# Editing a nanobody against DgcN

The target is diguanylate cyclase DgcN from Anaerotignum propionicum.

Target sequence: MNRNGFQVDLEREYADVSGLGVLYFDLNNLKETNDKYGHAAGDALLRRIADVLRLICAQLKHAKCYRVGGDEFVLLLTQSTREALKYCAEMFGDCMDNHNQNETLPCSVAVGQAYSEGPCNPEMLVSQADHAMYRCKQMMKDL

Starting nanobody, numbered sequentially along the chain: QVQLQESGGGLVQAGGSLRLSCAASGNTGILLAMGWYRQAPGKEREFVAAIRITGKTEYADSVKGRFTISRDNAKNTVYLQMNSLKPEDTAVYYCASFGGSYWGQGTQVTVSS

The predicted pose of the binder on its target:
Amino acid sequence: MNRNGFQVDLEREYADVSGLGVLYFDLNNLKETNDKYGHAAGDALLRRIADVLRLICAQLKHAKCYRVGGDEFVLLLTQSTREALKYCAEMFGDCMDNHNQNETLPCSVAVGQAYSEGPCNPEMLVSQADHAMYRCKQMMKDL
Amino acid sequence: QVQLQESGGGLVQAGGSLRLSCAASGNTGILLAMGWYRQAPGKEREFVAAIRITGKTEYADSVKGRFTISRDNAKNTVYLQMNSLKPEDTAVYYCASFGGSYWGQGTQVTVSS
């Protein structure tokens, strides 16, 4: 789903919901990958992220995923808890680690999360997850 | 959609063993994680064991050392080997996908004294 569809869903389907969880994802080094190995390589990494998110959403009823930028994705989880959102992030990491074994071009993804138990402004919660993702991305560069 | 089907339940004497299976179908890809839960009559459903796509496992204290969870990714199937069974292990055993979104119908395990 593109950014316009994401924004419409935020206004219509996620306003005033309780138990809203957000995961925000950013593919590291997409520009570098495209420059060094060509756009087909970058597209393969993006497809890998999309496939993992699709797998998660197939196995988790209240999850929806969106591609919101060239290298950015969002997963929204409703009727959830903070613990369930954390477990979902762990499953994403486990699946990415499993795919990255024996790969010559590993897929590295920064992830941020935010959760609200009570009704909230969903745009603010997405912004919180985005900021958490950005902090994660900076930490990954320093290592 | 994920469909989960348990098998392998039955009647066994205390001290015996059973192996439960949970097969996933529905063209959903590999299970990211799966757990076993059980419910005895008049009690709440309780966690038994879980296994992740990485092979990492977790067990309830009451079954540690007696039960072993494993997975066969080629068959998209998860197993629960139950050894040294006790009457208090008597329950309906359920498998569930991560997050509790999809559940099997359950299989009865009865341990006689």
């Amino acid at each position: 789903m593109n950014r316009n569809g994401f924004q419409v869903d935020l206004e219509r389907e996620y306003a005033d919901v309780s138990g809203l969880g957000v995961l925000y994802f950013d593919l590291n080094n997409l520009k570098e990958t495209n420059d060094k190995y060509g756009h087909a390589a970058g597209d393969a990494l993006l497809r890998r992220i999309a496939d993992v998110l699709r797998l998660i959403c197939a196995q988790l009823k209240h999850a929806k995923c969106y591609r919101v930028g060239g290298d950015e994705f969002v997963l929204l989880l409703t009727q959830s808890t903070r613990e369930a959102l954390k477990y979902c992030a762990e499953m994403f990491g486990d699946c990415m680690d499993n795919h990255n074994q024996n790969e010559t071009l590993p897929c590295s993804v920064a992830v941020g999360q935010a959760y609200s138990e009570g009704p909230c402004n969903p745009e603010m919660l997405v912004s919180q997850a985005d900021h958490a993702m950005y902090r994660c991305k900076q930490m990954m560069k320093d290592l | 959609q994920v469909q989960l089907q348990e098998s392998g339940g039955g009647l066994v004497q205390a001290g015996g063993s059973l192996r439960l299976s949970c097969a996933a179908s529905g063209n959903t890809g590999i299970l990211l994680a799966m757990g076993w839960y059980r419910q005895a009559p008049g009690k709440e459903r309780e966690f038994v064991a879980a296994i992740r796509i990485t092979g990492k496992t977790e067990y309830a204290d009451s079954v540690k050392g007696r039960f072993t969870i494993s997975r066969d990714n080629a068959k998209n199937t998860v197993y629960l080997q139950m050894n040294s069974l006790k009457p208090e292990d008597t329950a309906v055993y359920y498998c569930a996908s991560f997050g509790g979104s999809y559940w099997g119908q359950g299989t009865q395990v009865t341990v006689s004294s």

All structures and all gains or losses in binding are computed predictions, unconfirmed by measurement.

## Contacts across the three loops

The first mutant carries R52→M in CDR2, where the arginine lies against target Y87 and M91 and forms salt bridges with E90 and D94. Its predicted affinity comes out far behind that of the starting design, which remains the parent sequence. No reliable bound structure emerges. Methionine is long and flexible but uncharged, so losing the salt bridges is the likely cost.

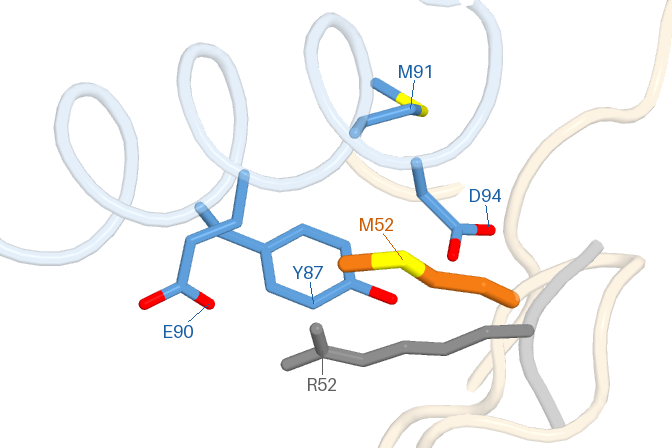
R52→M beside target Y87, E90, M91 and D94, with the old side chain gray, the new one orange and target residues blue. The close-ups each come from a single predicted structure, whose polar contacts are dashed; the discussion ignores those that don't recur across predictions.

The next mutant pairs A33→Q in CDR1 with Y102→F in CDR3. The alanine grazes target Y87 and M91, while the tyrosine rests on Q59 and K61. For predicted binding, the pair is highly detrimental and is dropped. The nanobody cannot be placed with confidence. Glutamine may crowd the interface, or the tyrosine hydroxyl may matter, but the effects cannot be separated.

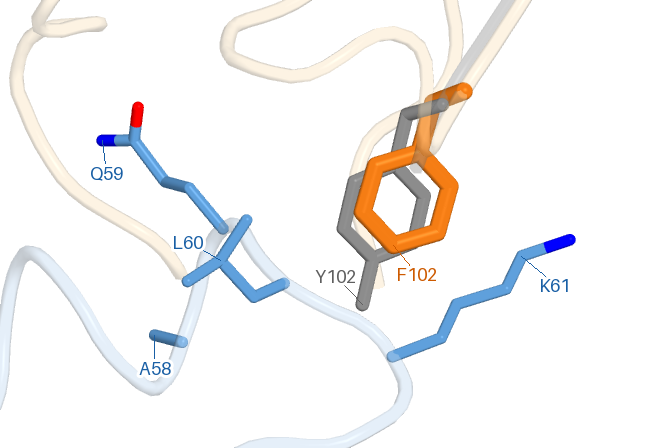
Y102→F beside target A58, Q59, L60 and K61.

S101→I replaces a CDR3 serine that touches target L60 and K61 and hydrogen bonds with K61. Under this edit, modelled binding is much worse, and the parent sequence stands. There is no dependable pose to inspect. Isoleucine has no hydroxyl to offer the target backbone, and its branched bulk may not fit.

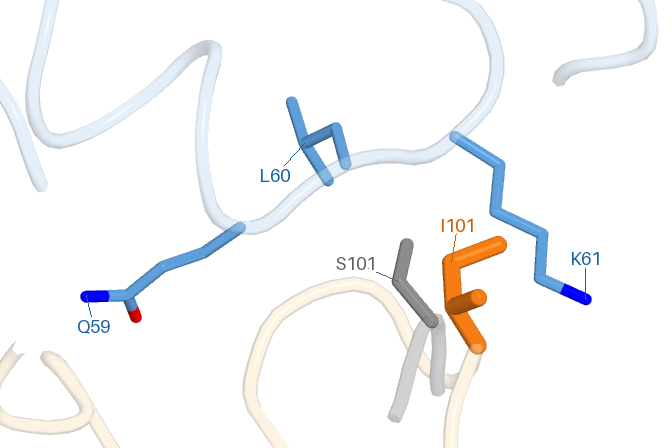
S101→I beside target Q59, L60 and K61.

R52→Q and I53→T come together in CDR2, changing the arginine that pairs with target E90 and D94 and the isoleucine that sits on D94 and C95. Computed affinity falls far behind the parent sequence, so neither is kept. The binding geometry is uncertain. Glutamine, like methionine, removes the charge at position 52, which fits a need for the salt bridges, although the smaller, more polar threonine could also contribute.

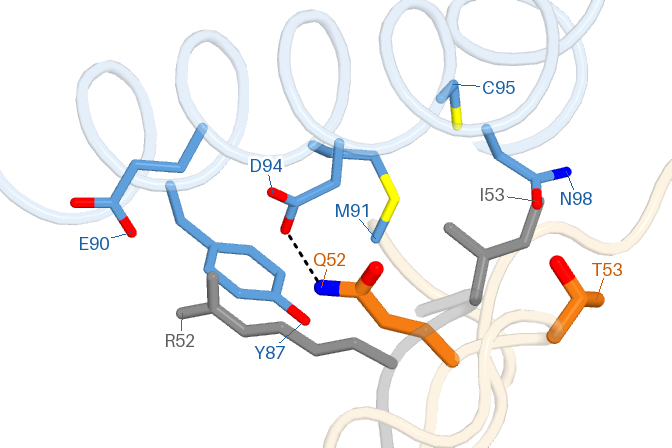
R52→Q and I53→T beside target Y87, E90, M91, D94, C95 and N98.

## CDR1 and the surface around target Q59

G29→L adds a side chain to a CDR1 glycine that only skims target L55 and Q59. As far as predicted binding goes, the edit is detrimental, and glycine stays. The leucine merely brushes target L55, A58 and Q59. Binder L32 gains packing against target Q59, but binder V2 loses it, and binder F98 loses its packing on I56 and Q59. The added bulk seems to shift the interface for little return.

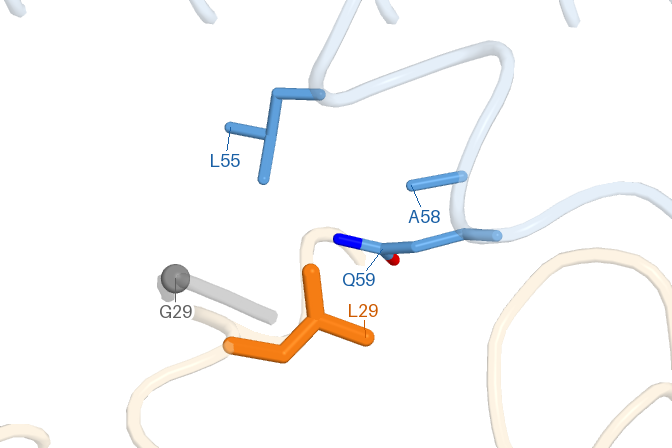
G29→L beside target L55, A58 and Q59.

Another mutant combines L32→F in CDR1 with G99→A in CDR3. The leucine nestles among target L55, I56 and C95, its backbone hydrogen bonded to Q59, while the glycine just reaches target L60. With these edits, binding is predicted to be far worse, and both are discarded. No convincing complex forms in the model. The ring may be too large for the leucine's site, though alanine's share is unknown.

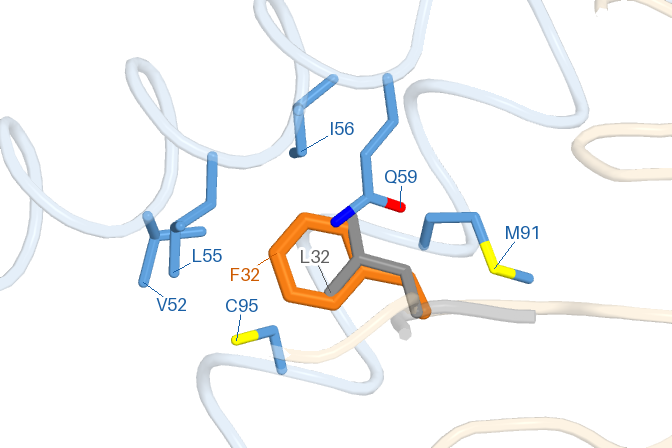
L32→F beside target V52, L55, I56, Q59, M91 and C95.

G29→N puts a polar residue at the glycine bordering target L55 and Q59. Set against the parent sequence, its expected affinity trails by a wide margin, and it is not adopted. Without a trustworthy pose, contacts cannot explain the loss. Since leucine also loses here, the loop may depend on glycine's small size or backbone freedom.

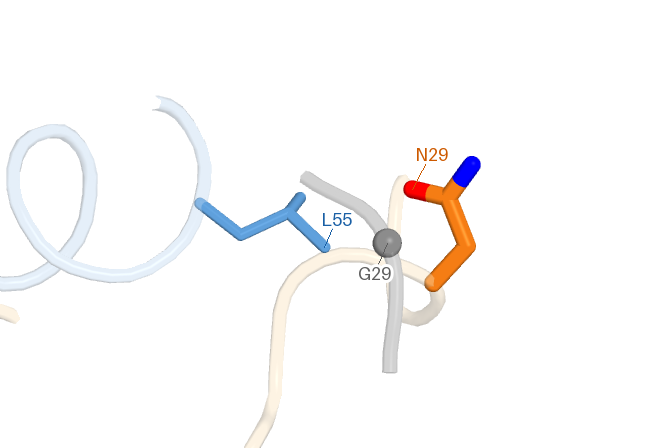
G29→N beside target L55.

## The helical face around target Y87 and M91

L31→F in CDR1 accompanies F98→L in CDR3. Binder L31 hardly meets target Q59, whereas F98 lies across target I56, Q59, L60, Y87 and M91. The combination is strongly detrimental to computed binding, leaving the parent sequence in place. The mutant's placement is unreliable. Leucine probably covers this broad surface less well than the ring does, but the added bulk at position 31 may also hurt.

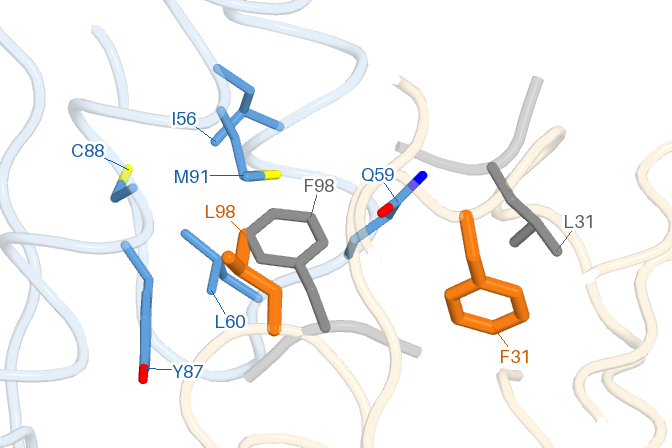
F98→L and L31→F beside target I56, Q59, L60, Y87, C88 and M91.

I53→F in CDR2 accompanies G99→L in CDR3. The isoleucine rests on target D94 and C95, and the glycine has only a glancing contact with L60. Under these edits, predicted binding is better, and the mutant becomes the parent sequence.

Binder F53 keeps its predecessor's partners and adds target M91 and N98, while L99 settles against target L60, A84 and Y87. Binder L32 also gains packing on Q59, although binder V2, T54 and F98 lose theirs on target Q59, D94 and I56, respectively. Both larger side chains plausibly bury more nonpolar surface, and neither can take the credit alone.

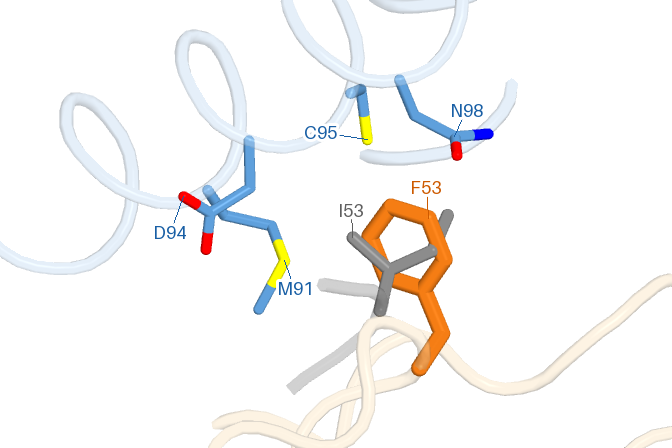
I53→F beside target M91, D94, C95 and N98.

F98→G removes the CDR3 ring that now contacts target L60, Y87 and M91. Its modelled affinity comes out behind the new parent sequence, so phenylalanine is retained. The glycine scarcely reaches target Q59 and L60. Binder L32, A33 and T54 pick up packing on target C95, Y87 and D94, respectively, but this apparently cannot make up for the missing hydrophobic bulk.

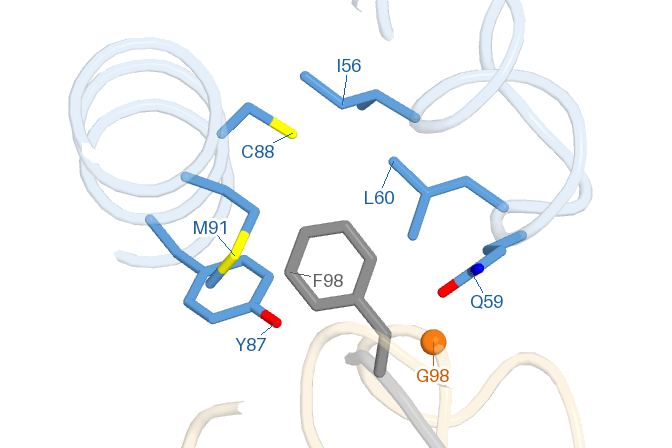
F98→G beside target I56, Q59, L60, Y87, C88 and M91.

## Around target D94 and across the interface

T54→N changes a CDR2 threonine that now only brushes target D94. For predicted binding, the edit is beneficial, and it joins F53 and L99 in the parent sequence. Asparagine makes the same faint contact, so the contacts do not explain the gain. An effect on loop shape is one possibility.

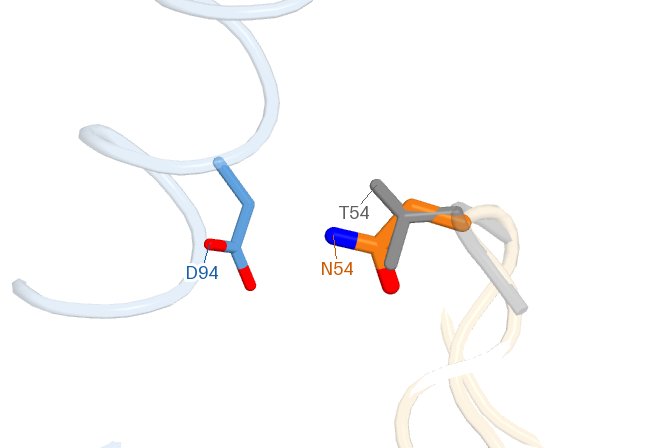
T54→N beside target D94.

The next mutant carries L31→G in CDR1 and K56→L in CDR2. Binder L31 still grazes target Q59, and in the current parent sequence K56 forms a salt bridge with target D94. With both edits, computed binding is much worse, and neither goes forward. The bound arrangement is unresolved. Losing the charge is a plausible cause, and glycine may also loosen CDR1.

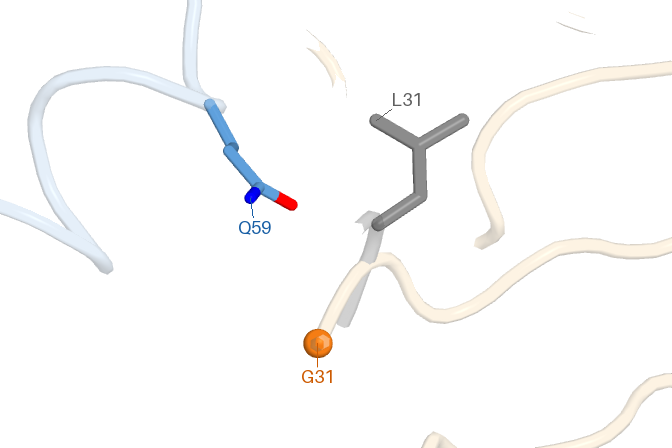
L31→G beside target Q59, with the mutant laid onto the parent sequence's pose.

F53→D in CDR2 is paired with S101→G in CDR3. The ring covers target M91, D94, C95 and N98, and the serine hydrogen bonds to the backbone of target Q59 and K61. Predicted affinity lands far behind the parent sequence, which is kept. No credible pose is found. Aspartate gives up the ring's packing and may repel target D94, while glycine lacks the serine hydroxyl; either could be responsible.

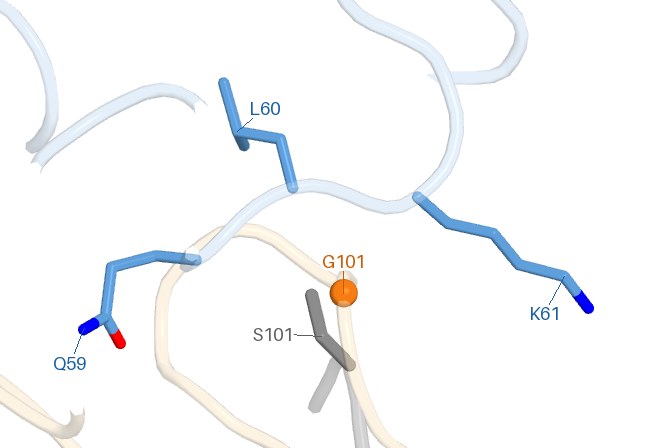
S101→G beside target Q59, L60 and K61.

L32→N in CDR1 comes with F98→K in CDR3. The leucine lies against target L55, I56, Q59 and M91, and the phenylalanine against L60, Y87, C88 and M91. As far as modelled binding goes, the pair is severely detrimental and is set aside. The model cannot confidently seat this mutant. An amide and a charge probably suit this mostly nonpolar surface poorly, since both are costly to pull out of water.

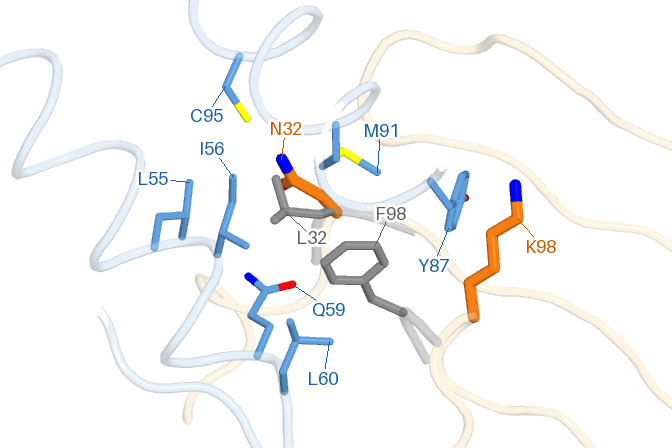
L32→N and F98→K beside target L55, I56, Q59, L60, Y87, M91 and C95, with the mutant laid onto the parent sequence's pose.

K56→N changes only the CDR2 lysine that pairs with target D94. Under this edit, binding is predicted to be worse, and lysine stays. The shorter, neutral asparagine keeps no consistent contact with the target, which suggests that the salt bridge contributes.

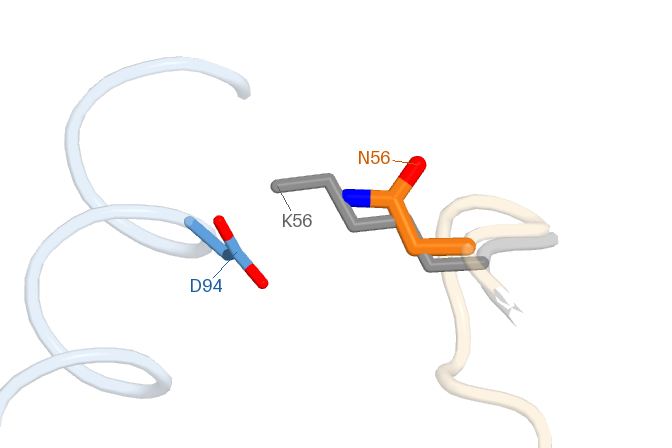
K56→N beside target D94.

## The whole interface

The best design carries I53→F, T54→N and G99→L. It is predicted to bind far better than the starting nanobody, with moderate confidence in the modelled interface.

Final sequence: QVQLQESGGGLVQAGGSLRLSCAASGNTGILLAMGWYRQAPGKEREFVAAIRFNGKTEYADSVKGRFTISRDNAKNTVYLQMNSLKPEDTAVYYCASFLGSYWGQGTQVTVSS

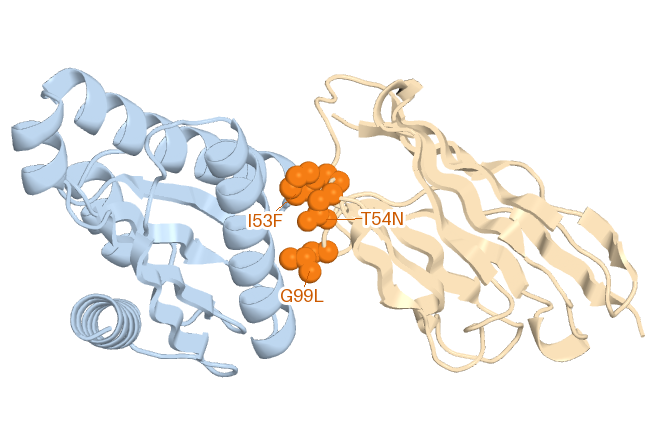
The final complex, with the target pale blue, the binder pale orange and the side chains from I53→F, T54→N and G99→L as orange spheres.

The predictions favor hydrophobic side chains over the target's helical surface. Binder L32 covers target L55 and I56, F98 and L99 share the patch around target L60 and Y87, and F53 reaches across target M91 to N98. Of these, only F98 is tested alone; support for the others comes from paired edits.

Around that patch, they favor positive charges at binder positions 52 and 56, both facing target D94, with R52 also reaching E90. They also favor a small hydrogen-bonding side chain at binder position 101, next to the backbone of target Q59 and K61. The best design preserves the backbone hydrogen bonds from binder I30 and L32 to target Q59. Glycine at binder position 29 and asparagine at 54 are preferred despite making little contact.

The edits to avoid, by these predictions, are those that neutralize binder R52 or K56, strip the ring from F98, or put bulk at G29 or S101. Paired edits also argue, less firmly, against polar or charged replacements at binder positions 32, 53 and 98, and against an aromatic ring at 32.